Scientist: We start with a nanobody against a bacterial peptidase M15A C-terminal domain-containing protein, each numbered sequentially along its chain.

Target: MERLNKINDIDIAPHFKLSEFACPCCKRVMLHPLLLKKLVEFRAIIKKPIYITSGYRCSEYNQKVGGIKSSYHLLGLAADIQVEGVSALDLLEYAEMINFAGIGFYEKKNFLHLDVRPTKLARWRG

Starting nanobody: QVQLQESGGGLVQAGGSLRLSCAASGNINSDAVMGWYRQAPGKEREFVASILFGDITKYADSVKGRFTISRDNAKNTVYLQMNSLKPEDTAVYYCAVVMLFTLVTLEDYVYWGQGTQVTVSS

How does it sit?

Colleague: Structures and outcomes here are computed, not measured, with each effect resting on how a prediction model rates the interface. The binder's CDR3 makes backbone hydrogen bonds with target K27, V29 and L31, and reaches N8 and I10. CDR2 covers target D11 to P14 and a helix beginning at P33.

Scientist: What about L to F at position 103 with V to L at position 104? Binder L103 rests against target R28, M30 and Y56, while V104 bonds to V29 through its backbone.

Colleague: Predicted affinity falls sharply. Both positions keep their partners, though binder Y109 loses a hydrogen bond to target I10. The larger side chains may fit badly, but the contacts hardly explain so large a drop.

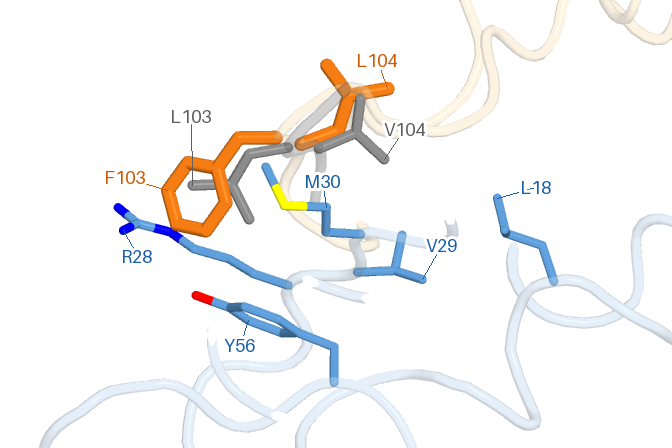
L to F at position 103 and V to L at position 104, old side chains gray and new orange, with target R28, V29, M30 and Y56 in blue. Each close-up shows one of several predicted models, with close polar atoms joined by dashes; the text follows the consensus of the predictions, so the two can differ.

Scientist: Take L to Y at position 100 with L to I at position 106. L100 grazes target residues including L31 and P33; L106 contacts S19, A22 and K27.

Colleague: This is a much poorer predicted binder. It has no reliable placement, so neither substitution can be singled out.

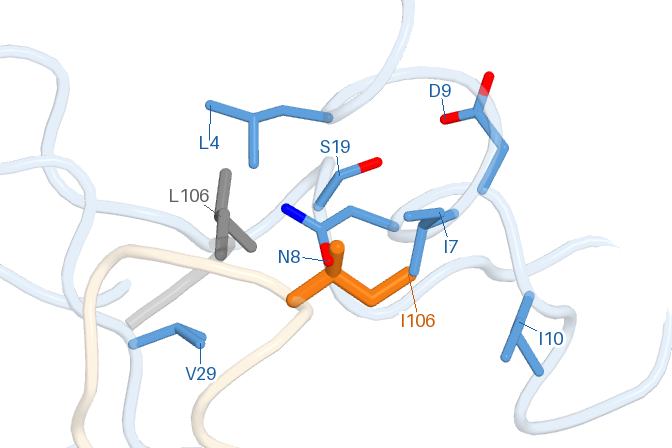
L to I at position 106, laid onto the earlier pose, near target N8, S19 and V29.

Scientist: And L to K at position 52 with E to F at position 107? L52 covers target D11 to P14, and E107 touches L4.

Colleague: The predicted effect is strongly negative, and the pose is uncertain. Burying lysine's charge against a largely nonpolar stretch could contribute.

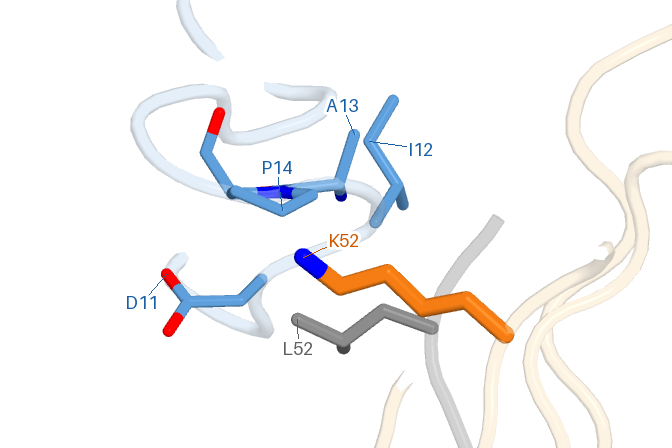
L to K at position 52, laid onto the earlier pose, beside target D11 to P14.

Scientist: How about V to K at position 33, which contacts target I12, with L to M at position 106, beside S19 and A22?

Colleague: The pair is predicted to weaken binding greatly, leaving no dependable pose. Lysine may be a poor neighbour for isoleucine, though it isn't tested alone.

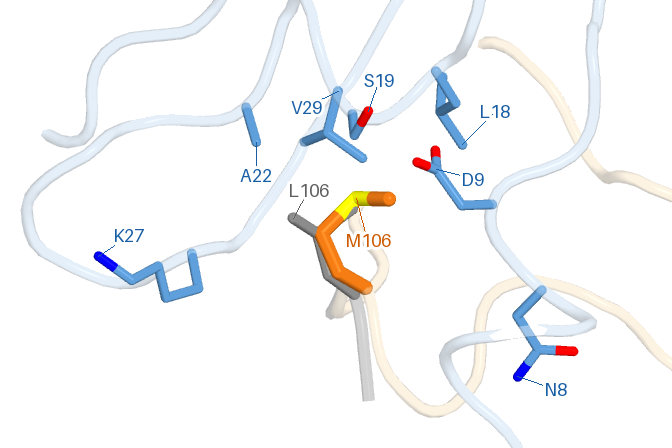
L to M at position 106, near target S19, A22 and K27.

Scientist: Consider T to N at position 102 with L to F at position 103. T102 only brushes target V29 and M30, while L103 meets R28, M30 and Y56.

Colleague: Predicted affinity falls steeply, and the binder cannot be placed with confidence. Sharing F103 with the first variant makes that ring a suspect.

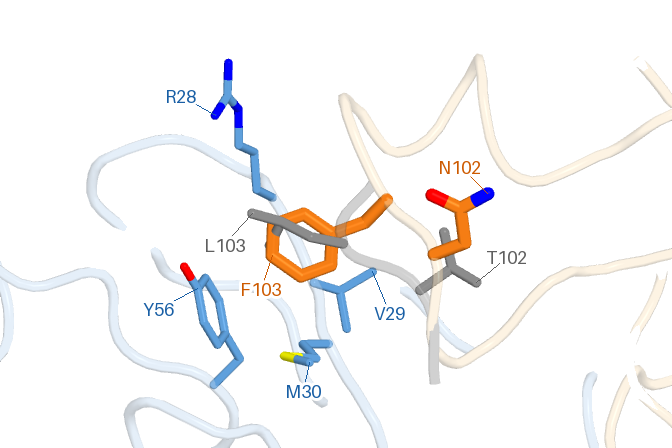
T to N at position 102 and L to F at position 103, near target R28, M30 and Y56.

Scientist: What of F to L at position 101 with L to V at position 103? Binder F101 lies on target M30, H32 and P33, and shares M30 with L103.

Colleague: That makes a far poorer predicted binder, with no trustworthy pose. Both side chains shrink, but which matters is unclear.

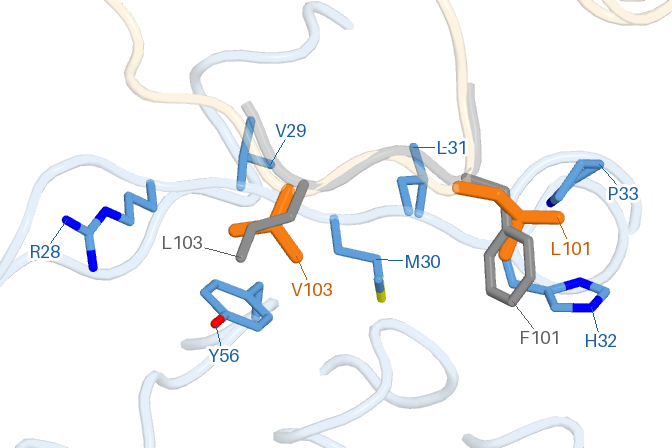
F to L at position 101 and L to V at position 103, along target R28 to P33.

Scientist: And V to I at position 110, which sits against target I10?

Colleague: Predicted affinity rises, and this becomes the baseline. I110 reaches target N8 as well as I10, binder V98 also meets I10, and Y109 gains a hydrogen bond to D9. The extra carbon probably improves packing along this loop.

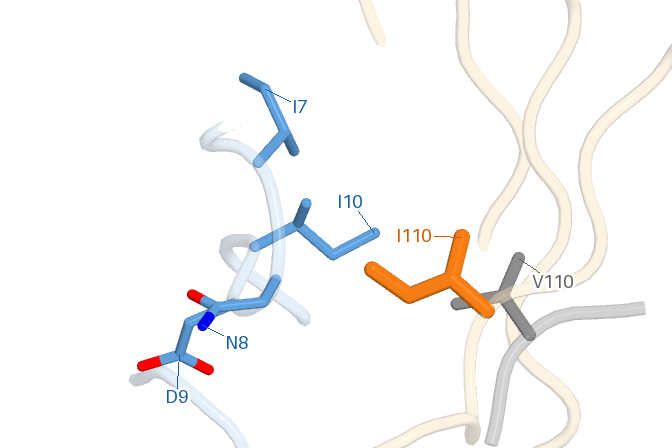
V to I at position 110, beside target N8 and I10.

Scientist: Take K to Y at position 58 with D to N at position 108. K58 forms a salt bridge with target D11; D108 has no lasting contact.

Colleague: The predicted effect is positive, so both enter the baseline. The pose shifts: Y58 lies against target A13, P14 and V40, and binder Y37 hydrogen-bonds to the backbone of D11. N108 still has no steady partner. A ring on that nonpolar patch plausibly outweighs the salt bridge, though the two substitutions aren't separated.

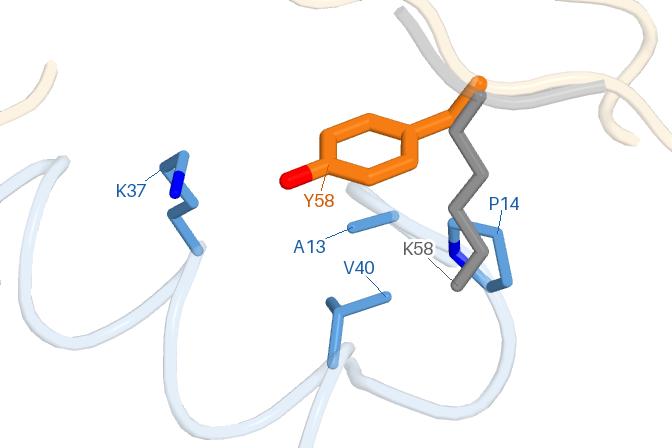
K to Y at position 58, with the old binder laid onto the new pose, near target A13, P14 and V40.

Scientist: What about L to F at position 106, now touching target L4, S19 and A22?

Colleague: Predicted affinity is essentially unchanged, and the baseline stays. F106 contacts target N5, N8 and D9 instead, apparently trading one surface for a comparable one.

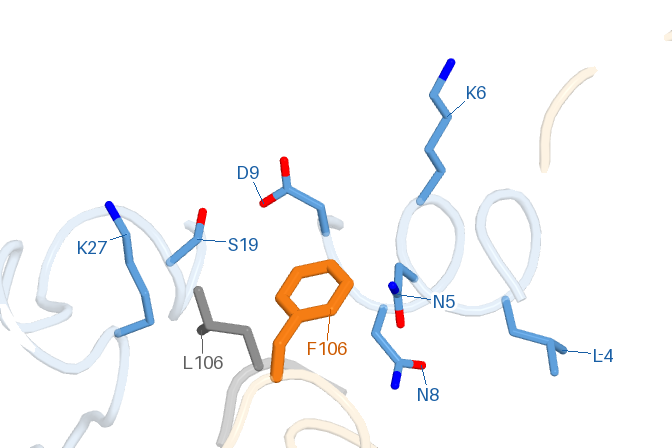
L to F at position 106, near target N5, N8, D9 and S19.

Scientist: How about L to F at position 100 with L to Q at position 103? The first leucine contacts target L31 and P33, the second R28, M30 and Y56.

Colleague: Together they are predicted to weaken binding severely. F100 reaches more of the target and Q103 hydrogen-bonds to Y56, but binder positions 101 and 103 both lose target M30. That loss may outweigh the additions.

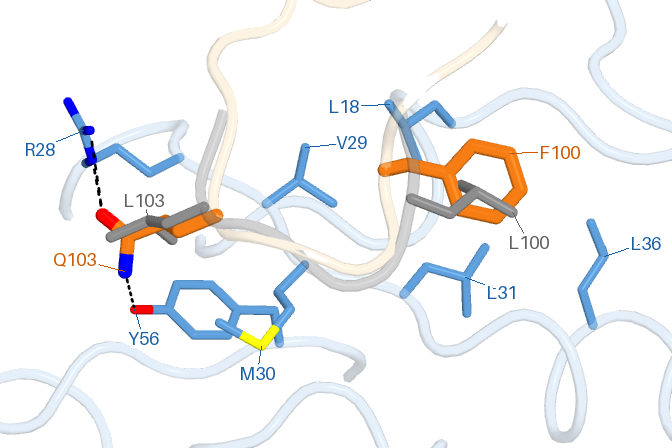
L to F at position 100 and L to Q at position 103, near target L18, M30, L31 and Y56.

Scientist: And L to Y at position 103 alone, at that same target patch?

Colleague: The predicted effect is heavily negative. Y103 keeps target R28 and Y56 but loses M30, and binder F101 loses its backbone bond to L31. The ring seems to fit worse than leucine and disturb the loop.

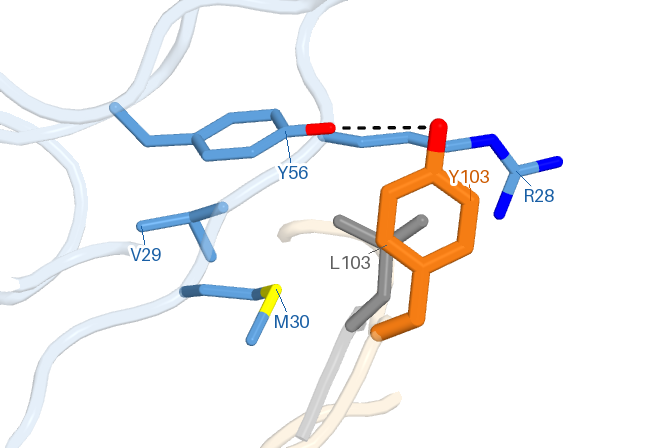
L to Y at position 103, beside target R28, M30 and Y56.

Scientist: Consider T to I at position 102 with L to G at position 103, where threonine skims target M30 and leucine presses against it.

Colleague: Predicted affinity falls a long way. I102 only grazes target M30 and L75, while G103 gives up R28 and Y56. Isoleucine probably cannot replace the missing leucine's packing.

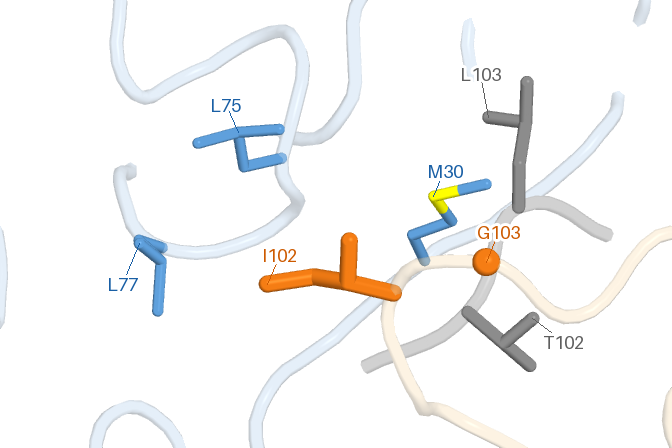
T to I at position 102 and L to G at position 103, with the old binder laid onto the new pose, near target M30 and L75.

Scientist: What of I to R at position 56 with V to I at position 104? I56 touches target K37; V104 lies against V29 and bonds to its backbone.

Colleague: It is a much poorer predicted binder, without a credible pose. Charge repulsion near K37 or crowding at V29 could be responsible.

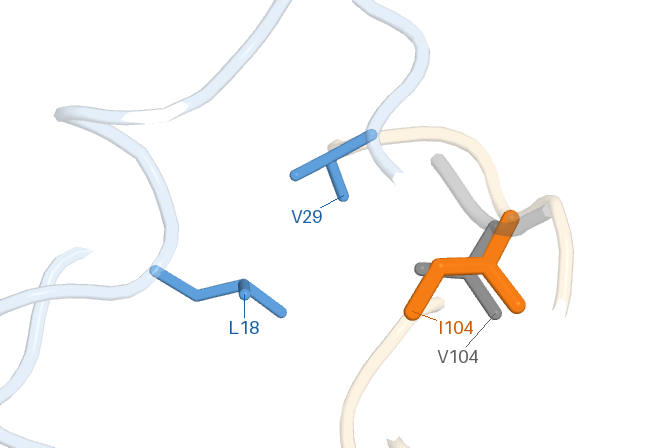
V to I at position 104, near target L18 and V29.

Scientist: Take V to L at position 33 with F to G at position 101. V33 now scarcely reaches target I12; F101 covers M30, H32 and P33 and bonds to L31.

Colleague: This variant is predicted to strengthen binding and becomes the baseline. L33 settles against target I12, and binder F47 gains A13. G101 loses the ring's contacts but keeps the backbone bond. Longer reach at 33 may help, or flexibility at 101; neither is isolated.

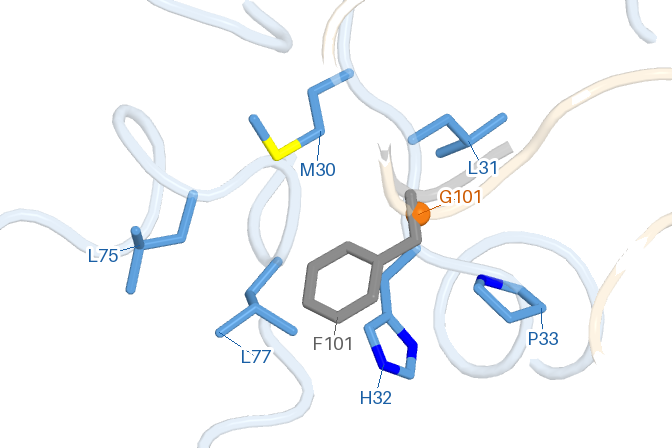
F to G at position 101, beside target M30 to P33.

Scientist: And L to D at position 103, still against target R28, M30 and Y56?

Colleague: Predicted affinity falls. D103 holds no stable contact, even with the positively charged R28. A short, charged side chain presumably cannot supply leucine's nonpolar packing.

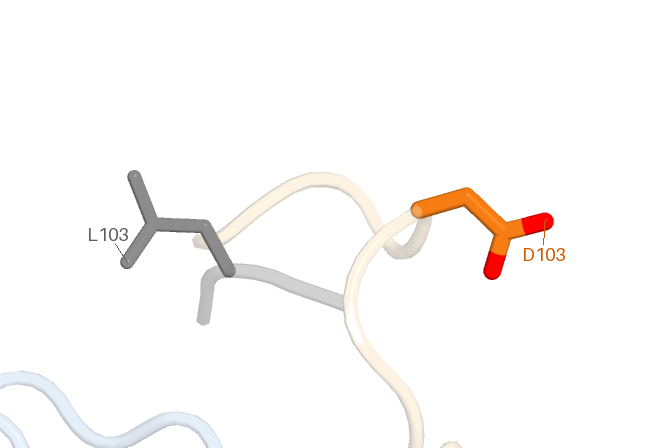
L to D at position 103, with the old binder laid onto the new pose and no target residue close enough to draw.

Scientist: How about D to M at position 31, touching target P33, with V to E at position 104, against V29?

Colleague: The predicted effect is strongly negative. M31 adds target H32, while E104 keeps the backbone bond but stops packing against V29. A charge at this nonpolar spot is a plausible cause, though not isolated.

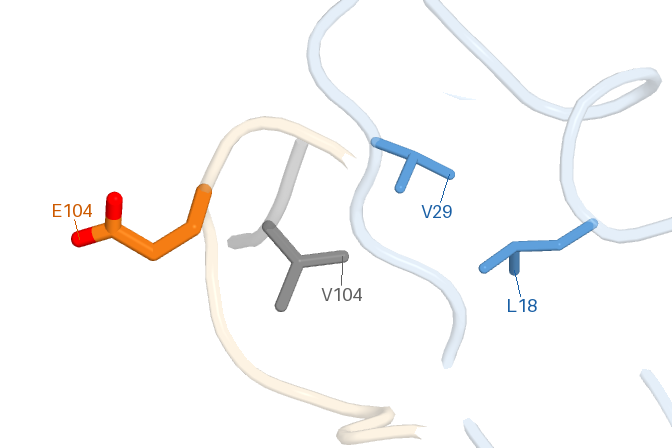
V to E at position 104, near target L18 and V29.

Scientist: What about E to D at position 107 with I to V at position 110? E107 makes a backbone hydrogen bond with target N8, which I110 also touches.

Colleague: Predicted affinity holds about level, so the baseline stands. D107 loses its contact and V110 keeps N8, suggesting some tolerance here.

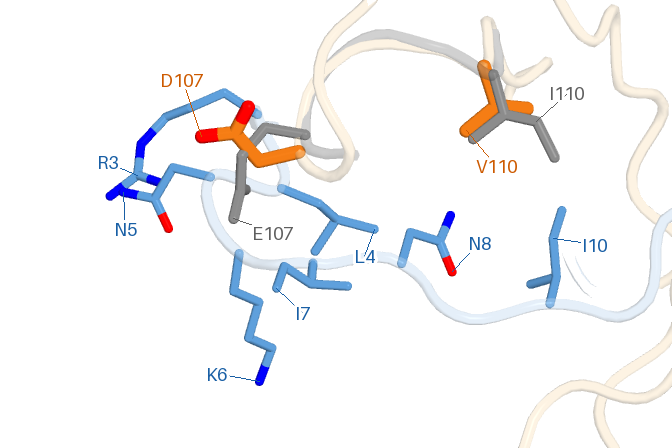
E to D at position 107 and I to V at position 110, near target N8 and I10.

Scientist: Which design comes out best overall?

Colleague: The one carrying L33, Y58, G101, N108 and I110. It is a far better predicted binder than the start, with a confidently modelled interface.

Its sequence: QVQLQESGGGLVQAGGSLRLSCAASGNINSDALMGWYRQAPGKEREFVASILFGDITYYADSVKGRFTISRDNAKNTVYLQMNSLKPEDTAVYYCAVVMLGTLVTLENYIYWGQGTQVTVSS

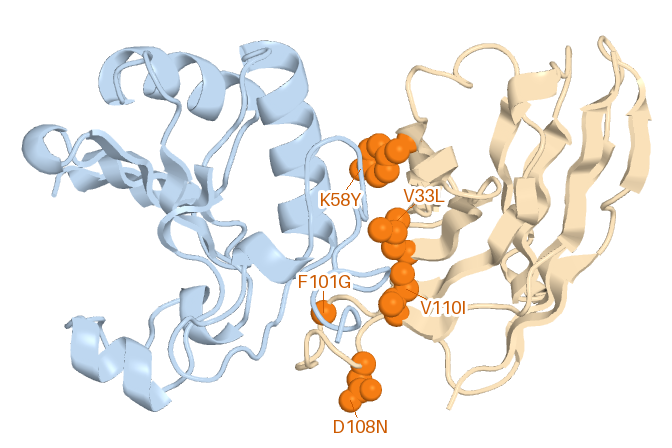
The whole final complex, target pale blue and binder pale orange, with side chains that differ from the start as orange spheres.

Scientist: So what does this target want?

Colleague: The predictions favor a CDR3 whose backbone pairs with target V29 and L31, with leucine at binder position 103 against target R28, M30 and Y56. They favor nonpolar or aromatic cover for the target's I10 to P14 stretch from binder L33, Y37, F47 and Y58, and a branched nonpolar residue at 110 beside target N8. Binder position 101 can do without a side chain, at least alongside L33, and 106 accepts leucine or phenylalanine. They argue against replacing binder L103. With less certainty, since those substitutions come in pairs, they also disfavor replacing V104, putting rings at 100, or adding positive charge at 33, 52 or 56.